# Tuning a nanobody against an OmpR/PhoB-type domain

The target is an OmpR/PhoB-type domain-containing protein from the Terrabacteria group.

Target sequence: MPAHQVQRGTEQIALTPLEFDLLVALARKPRQVFTREVLLEQVWGYRHAADTRLVNVHVQRLRSKVETDPEHPEVVLTVRGVGYKAGPP

Starting nanobody, numbered sequentially along the chain: QVQLAETGGGLVQPGGARTLSCAASESVSNLHIMGWYRQAPGKPRELVAEILSTGIKIYGDSLKGRFTISRDNAANTVNLQMNNLAPEDTALYYCNALLATEYGNELYWGQGTQVTVSS

Modelled complex:
Amino acid sequence: MPAHQVQRGTEQIALTPLEFDLLVALARKPRQVFTREVLLEQVWGYRHAADTRLVNVHVQRLRSKVETDPEHPEVVLTVRGVGYKAGPP
Amino acid sequence: QVQLAETGGGLVQPGGARTLSCAASESVSNLHIMGWYRQAPGKPRELVAEILSTGIKIYGDSLKGRFTISRDNAANTVNLQMNNLAPEDTALYYCNALLATEYGNELYWGQGTQVTVSS
């Protein structure tokens, strides 16, 4: 498994491979709002998985690592009723 | 359209250091991603470093600890500090940027600047 180095300022951030893939998927299509179903397919490789709670859990874990304040996220945003997107520049 | 211009390449001895700079025609704080890739002869282009609009930095896995990316808003550049250079770092280094529009993501590349590490 390739080990990418992720930092906030000078602080190293240890992401699991799935957390890293989730971050990159959102960041590289910053205008896209990803439904949980699309994220399951694109990040986890599930075509028909029904348990979207997996996405919510990983978003919570990712936020705890990359957000300065996970309760007021700026990197991974929730779009109520739709899914998740990258924060604006 | 975003124009990117790299500077700072050249010949350097093993163990040496060098800073590459990428000037952008758009404010660097408005670009969603800026970063550096490199391509050595006969090899695919590979990620060196990226900095996201939020300040999160991502480095390629072969470069751990030797390279540092930073954004300089005053100079309107994105810089790559390269330390302890080795012959395997010899490559054409490209700045890139991603700007999202209503039609999708637009990816821009500079012309590249050569870094050559030789004794």
């Amino acid at each position: 498994m390739p080990a990418h180095q992720v930092q906030r300022g000078t602080e190293q951030i240890a992401l699991t491979p799935l957390e890293f893939d989730l971050l990159v998927a959102l960041a590289r299509k910053p205008r896209q709002v990803f439904t949980r179903e699309v994220l399951l397919e694109q990040v986890w490789g599930y075509r028909h998985a029904a348990d979207t709670r997996l996405v919510n859990v990983h978003v919570q874990r990712l936020r705890s690592k990359v957000e300065t304040d996970p309760e007021h996220p700026e990197v991974v945003l929730t779009v109520r009723g739709v899914g998740y997107k990258a924060g604006p520049p | 359209q975003v124009q990117l211009a790299e500077t700072g390449g050249g010949l350097v001895q093993p163990g040496g250091a060098r800073t590459l700079s990428c000037a952008a025609s758009e404010s660097v704080s408005n670009l969603h991603i800026m970063g550096w890739y490199r391509q050595a002869p006969g090899k695919p282009r590979e990620l060196v470093a990226e900095i996201l609009s939020t300040g999160i930095k991502i480095y390629g896995d072969s470069l751990k600890g030797r390279f540092t990316i930073s954004r300089d808003n005053a100079a309107n550049t994105v810089n790559l500090q390269m330390n302890n250079l080795a012959p395997e770092d010899t490559a054409l280094y490209y700045c890139n940027a991603l700007l999202a529009t209503e039609y999708g993501n637009e990816l821009y590349w500079g012309q590249g600047t050569q870094v050559t590490v030789s004794s």

Nothing here is measured in a lab: every structure and every effect on binding is a computed prediction.

## CDR3 and the target's P30–R31 loop

Q: Round 1 is a quick check on A100G in the binder's CDR3: gain, loss, or wash?

A: A large predicted gain. A100 rests against target P30 and R31, whereas glycine only grazes them. Binder N105 trades a hydrogen bond to the backbone of target R28 for contact with P30, and binder D61 leaves target A3. Removing the methyl group may relieve crowding or let CDR3 bend more favorably. A100G joins the parent sequence, the best design so far, on which the next round builds.

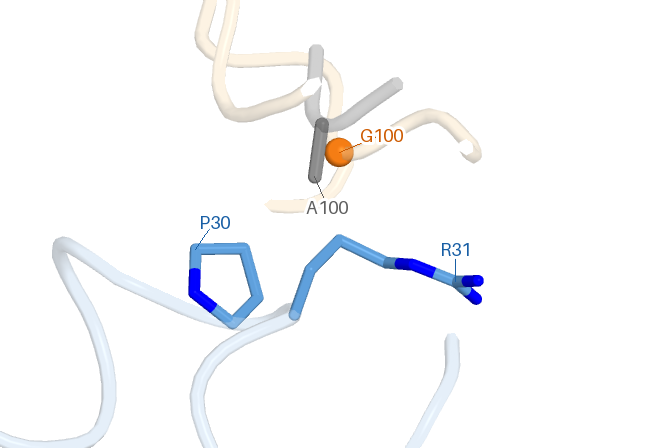
A100G beside target P30 and R31, with the old side chain in gray, the new one in orange and target residues in blue. Throughout, dashed lines are the polar contacts of just the one model drawn; some don't hold up in repeat predictions, and the text doesn't count them.

Q: In round 2, is L98V tolerated without loss of predicted affinity?

A: No, predicted affinity falls sharply. L98 in CDR3 lies against target R28 and P30, but the valine variant cannot be placed reliably. Valine is shorter and branches nearer the backbone, so it may fail to reach this patch despite being hydrophobic. L98 stays.

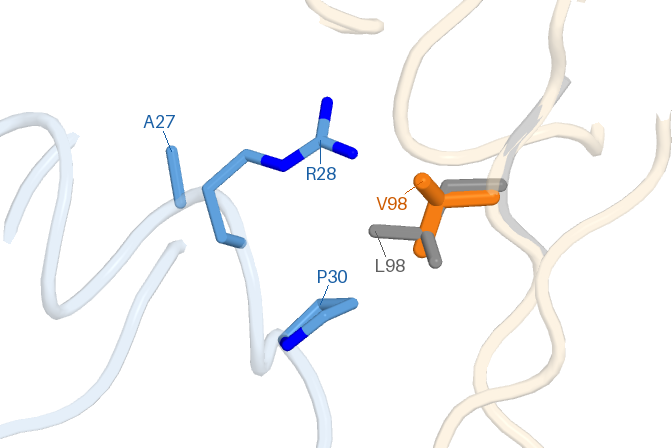
L98V with target A27, R28 and P30.

Q: Can N105D, in round 3, be regarded as beneficial for engaging the target?

A: No, it is predicted to be highly detrimental. Both residues touch target K29 and P30 and hydrogen-bond to the backbone of target R31, so the contacts do not explain the loss. Nearby positive charges evidently do not guarantee that an acid will help. N105 stays.

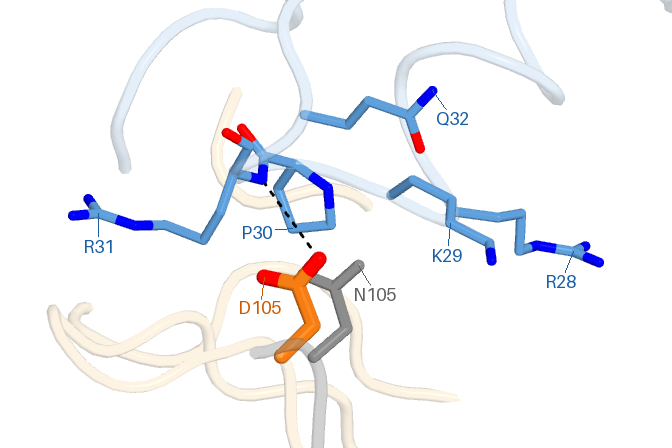
N105D alongside the target stretch from R28 to Q32.

Q: How would you describe the impact of L52W with G100D in round 4?

A: Strongly negative, according to the prediction. In the parent sequence, binder L52 meets target A27 and G100 skims target P30 and R31. The variant has no dependable bound structure. Tryptophan may be too bulky against the target helix, or aspartate may undo the benefit of glycine, but the two effects cannot be separated. Neither mutation is kept.

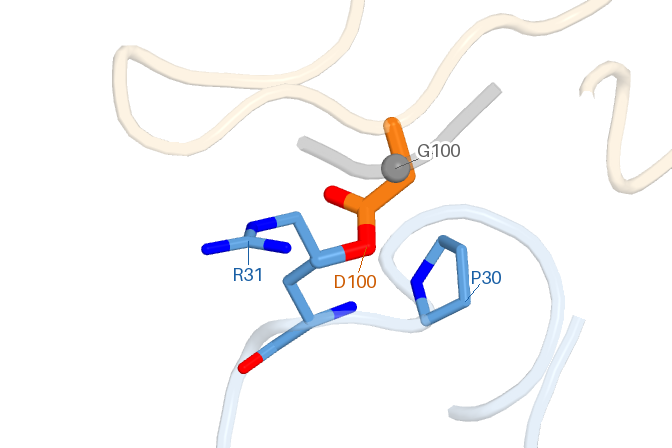
G100D next to target P30 and R31.

## CDR2 and the flanks of CDR3

Q: With K57M and E102P in round 5, does the binder still hold the target as well as before?

A: Yes, and it is predicted to hold on better. Binder position 57 keeps its backbone-to-backbone hydrogen bond with target Q7, and methionine adds packing against Q7 and G9. An uncharged, flexible chain may suit this strand edge, next to target R8, better than lysine does. Position 102 brushes target R31 as either residue.

Elsewhere, binder I56 and D61 pick up target V75 and A3, respectively, while binder H32 and S53 lose target P89 and binder I33 loses target A27. Both mutations enter the parent sequence, and neither can take sole credit.

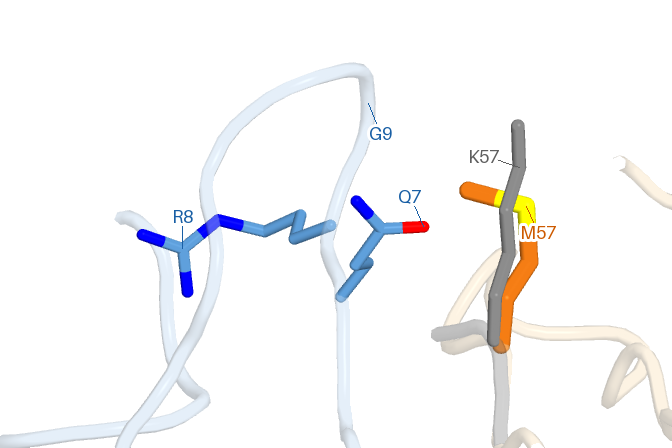
K57M with target Q7, R8 and G9.

Q: Round 6 pairs S53N with L98N: gain, loss, or wash?

A: A large predicted loss. Binder position 53 remains at the fringe of target G87 and P88. At 98, leucine's packing against target R28 and P30 dwindles to a faint touch on R28, although binder Y59 gains contact with target Q5. Together with L98V, this suggests a need for leucine's nonpolar reach, but S53N may contribute too. Both are dropped.

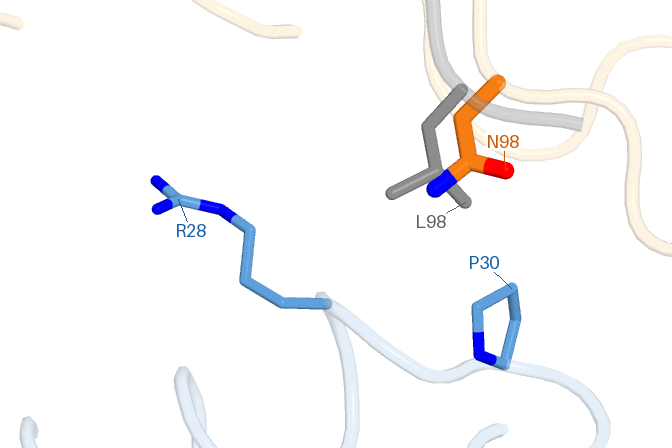
L98N near target R28 and P30.

Q: Are I58L and P102Y, in round 7, tolerated without loss of predicted affinity?

A: No, predicted affinity drops. Binder I58 sits against target H4 and F20, while leucine meets target V6 instead. Tyrosine at 102 loses proline's light touch on target R31 and finds no lasting partner. Leucine's different branching may fit less well beside F20, though this round alone cannot assign blame. The parent sequence is unchanged.

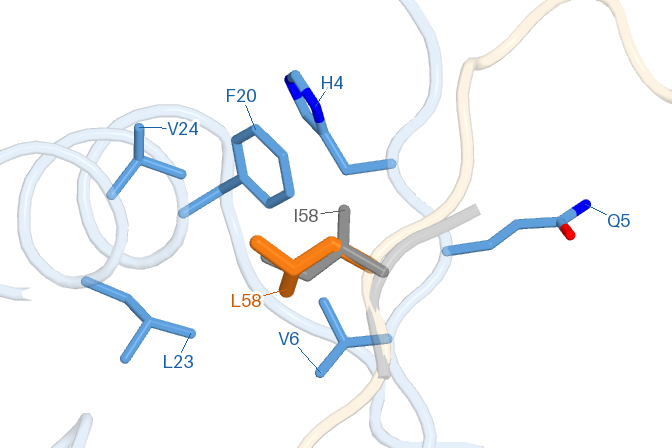
I58L among target H4, Q5, V6, F20, L23 and V24.

Q: Can round 8's S53Q with L107Y be regarded as beneficial?

A: Yes, the pair improves predicted binding. Serine at 53 scarcely reaches target G87 and P88, whereas the longer glutamine settles against P88. L107 has no consistent partner, and tyrosine there just reaches target R28. Binder P102 also closes onto target R31. Extra reach at the margins of the interface is a plausible reason, and both mutations are carried forward.

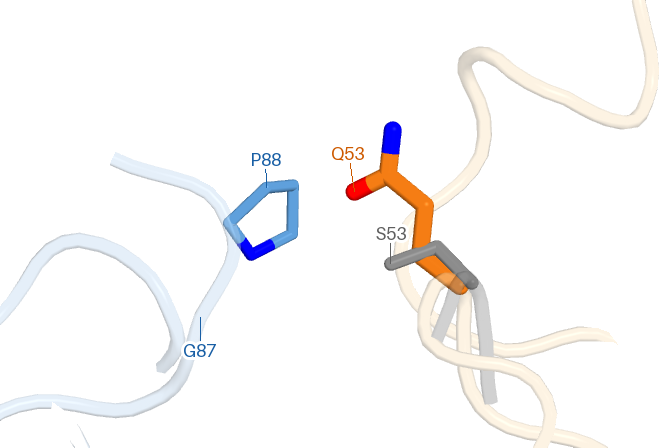
S53Q beside target G87 and P88.

## The F20 patch, the strand edge and position 100

Q: What impact does I58Y have on binding in round 9?

A: Most likely a very negative one, as modelled. I58 rests on F20 in the target helix, and the tyrosine variant yields no trustworthy arrangement of the complex. A large ring with a polar hydroxyl may not fit this hydrophobic spot between helix and strand. I58 stays.

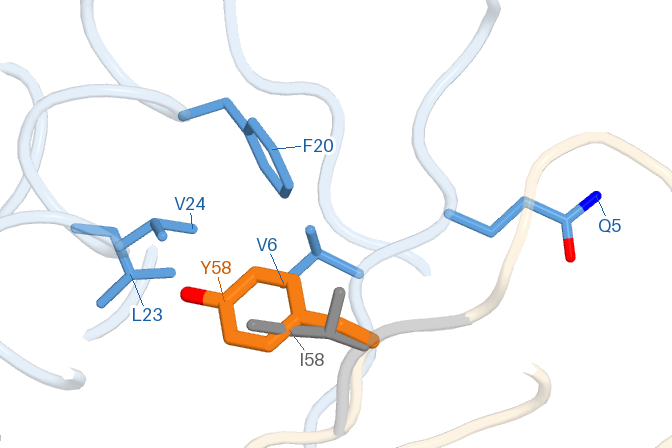
I58Y overlaid on the pose of the parent sequence, with target Q5, V6, F20, L23 and V24.

Q: Does the G100K variant of round 10 hold the target as well as before?

A: No, it is predicted to hold on far less well. Glycine makes only glancing contact with target P30 and R31, and with lysine the binder's placement becomes uncertain. Repulsion from R31 is possible, but uncharged alanine also trails glycine, so limited room or backbone shape is the broader explanation. G100 stays.

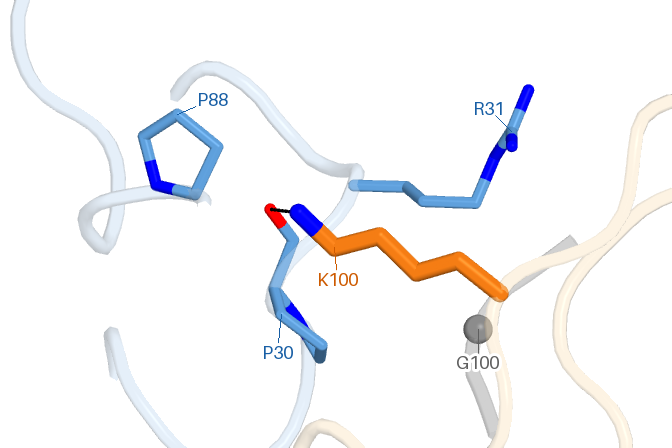
G100K with target P30, R31 and P88.

Q: A quick check on I58A plus P102S in round 11: gain, loss, or wash?

A: A heavy computed loss. In the parent sequence, I58 contacts target F20 and P102 contacts target R31, while the variant's contacts cannot be read with confidence. Alanine may leave a gap beside F20, though serine's share is unknown. Neither mutation is kept.

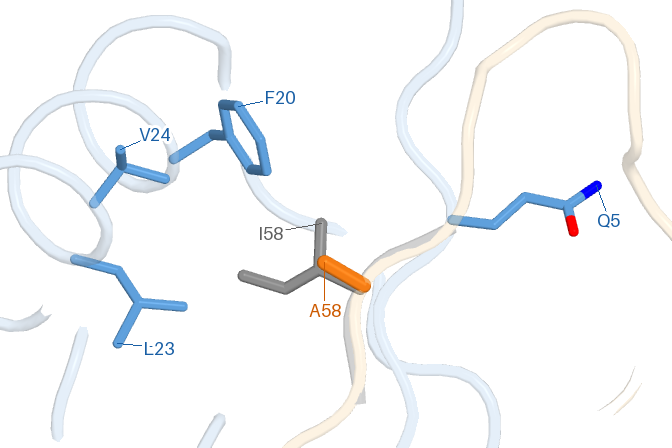
I58A overlaid on the pose of the parent sequence, with target Q5, F20, L23 and V24.

Q: Is M57H tolerated in round 12?

A: No, much predicted affinity is lost. Histidine preserves the backbone hydrogen bond to target Q7 but gives up methionine's packing along Q7, R8 and G9. A short, polar ring probably cannot follow that surface as a flexible chain does.

The changes spread: binder T54, P102 and N105 lose their contacts with target G87, R31 and R28, respectively. New ones from binder H32, L52 and Q53 to target P89, L23 and the G87 backbone do not make up the difference. M57 stays.

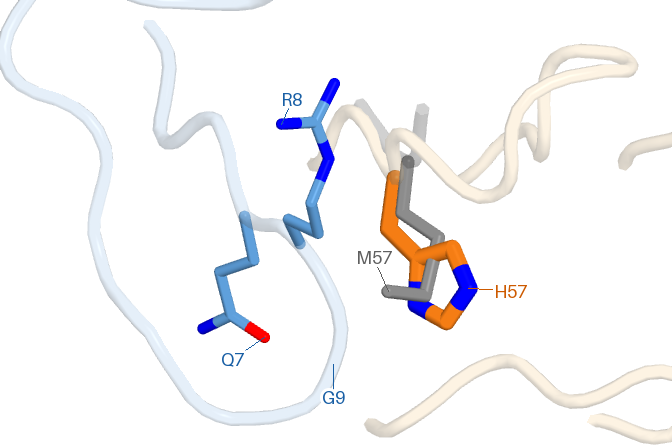
M57H beside target Q7, R8 and G9.

Q: Does I58P, in round 13, count as beneficial for engaging the target?

A: No, it is predicted to be severely detrimental. Isoleucine's contact with target F20 gives way to a complex too uncertain to interpret. Proline restricts the backbone and may distort the strand in which binder M57 and Y59 hydrogen-bond to target Q7 and Q5. The parent sequence keeps I58.

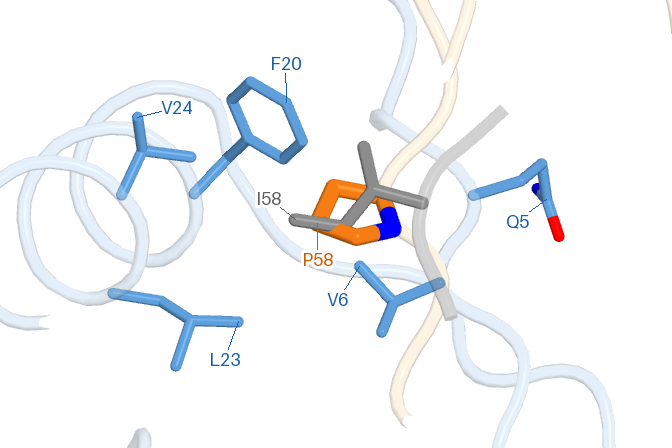
I58P among target Q5, V6, F20, L23 and V24.

## Around target R28, P30 and R31

Q: How would you describe the impact of T101D in round 14?

A: Negative, by prediction. Both side chains only brush target R31, so the new charge earns no salt bridge. Binder L98 gains contact with target R28, but binder N105 loses its hydrogen bond to that residue's backbone, and binder M57 and P102 part from target R8 and R31. Aspartate may shift how CDR3 sits. T101 stays.

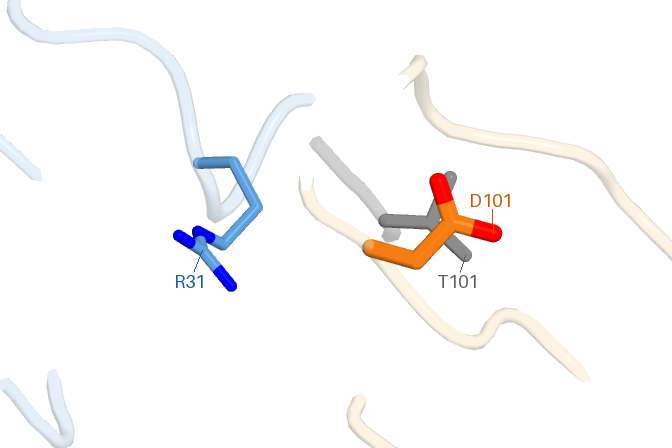
T101D next to target R31.

Q: With H32K in round 15, does the binder hold on as well as before?

A: No, its modelled hold is much weaker. Histidine and lysine in CDR1 both lie against target P30. Binder L98 and N105 gain packing along target R28 to P30, while binder T54, M57 and P102 lose it at target G87, R8 and R31. The cause is unclear, although a positive charge may be unwelcome near this basic loop. H32 stays.

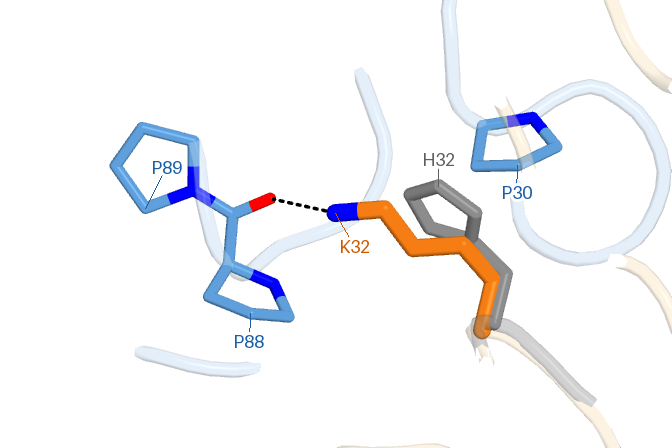
H32K with target P30, P88 and P89.

Q: Round 16 combines E50Y and T54S: gain, loss, or wash?

A: A large predicted loss. Binder E50 forms a salt bridge with target R28, whereas tyrosine has no charge to offer and merely grazes target V24. T54 nestles against target V75 and G87, while serine, one methyl group smaller, keeps only a slight touch on V75. Either loss could matter, and both mutations are discarded.

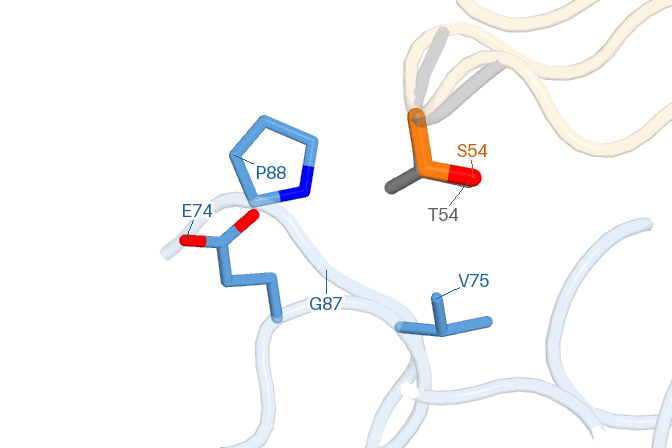
T54S among target E74, V75, G87 and P88.

Q: In round 17, is P102Y on its own tolerated?

A: Yes, with predicted affinity about unchanged. Proline's packing against target R31 loosens to a light touch, and binder I33 loses contact with target R28, so neither contact appears essential. This points to I58L as the likelier cause in round 7, although the parent sequence has changed since. With no gain, P102 stays.

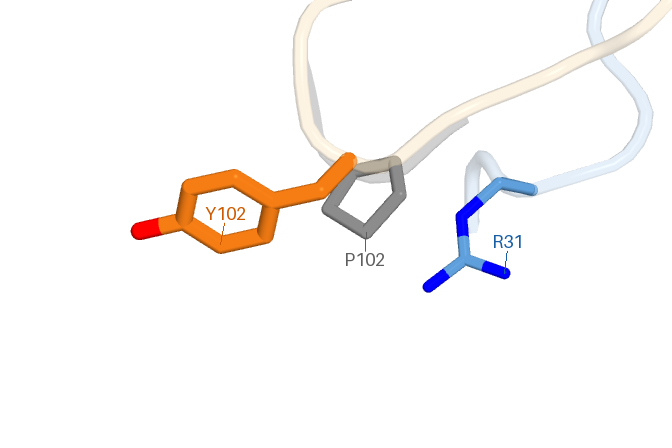
P102Y beside target R31.

Q: Can G100H, in round 18, be regarded as beneficial?

A: No, it is computed to be very detrimental. Where glycine hardly meets the target, histidine hydrogen-bonds to the backbone of target P30 and leans on R31. Meanwhile, binder M57 and P102 lose contact with target R8 and R31. The added local contacts may come at the cost of the overall fit, as with alanine. G100 stays.

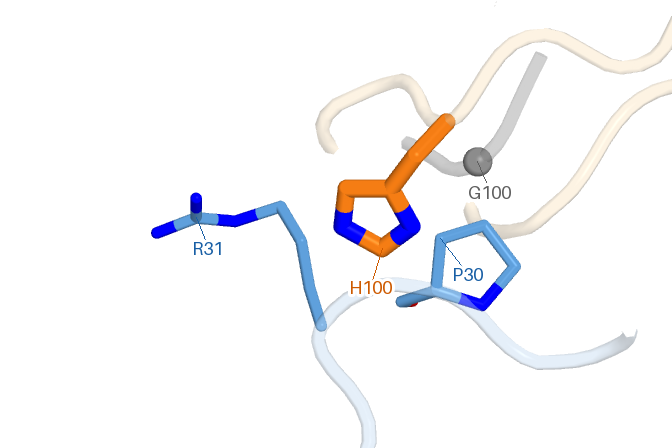
G100H with target P30 and R31.

Q: What is the impact of Y107N on binding in round 19?

A: Negligible, as far as the prediction goes. Tyrosine's marginal contact with target R28 disappears, and asparagine makes no stable contact in its place. The ring seems dispensable, which suggests, without proving, that S53Q drives the gain in round 8. Y107 stays.

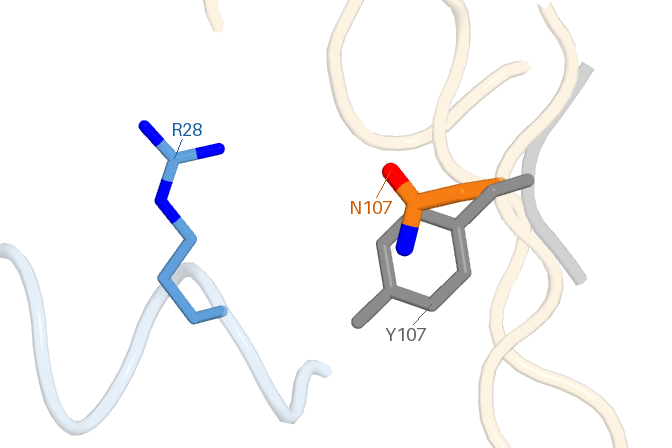
Y107N near target R28.

## The whole interface

The best design is the parent sequence formed in round 8, carrying S53Q, K57M, A100G, E102P and L107Y. It is predicted to bind far better than the starting nanobody, and its interface is modelled with confidence.

Final sequence: QVQLAETGGGLVQPGGARTLSCAASESVSNLHIMGWYRQAPGKPRELVAEILQTGIMIYGDSLKGRFTISRDNAANTVNLQMNNLAPEDTALYYCNALLGTPYGNEYYWGQGTQVTVSS

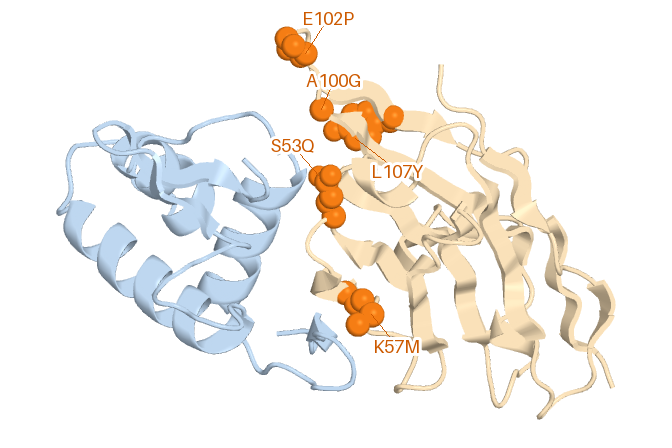
The final complex, with the target in pale blue, the binder in pale orange and the side chains that differ from the start as orange spheres.

Along the target's strand, the predictions favor backbone pairing from binder M57 and Y59 to target Q7 and Q5. They prefer a long, flexible, nonpolar side chain at 57 and isoleucine at 58, against target F20. Every variant that replaces I58 fares worse.

At the target's R28–R31 stretch, they favor glycine at binder position 100, leucine at 98, histidine over lysine at 32, and uncharged residues at 101 and 105. Paired mutations give less direct support for an acid at 50 facing target R28, leucine at 52 against target A27, glutamine at 53 reaching target P88, and threonine at 54 against target V75 and G87. Binder positions 102 and 107 look more forgiving.

The predictions argue against adding a side chain at 100, shortening 98, reshaping 58, or placing aspartate in CDR3 simply because the facing target loop is positively charged.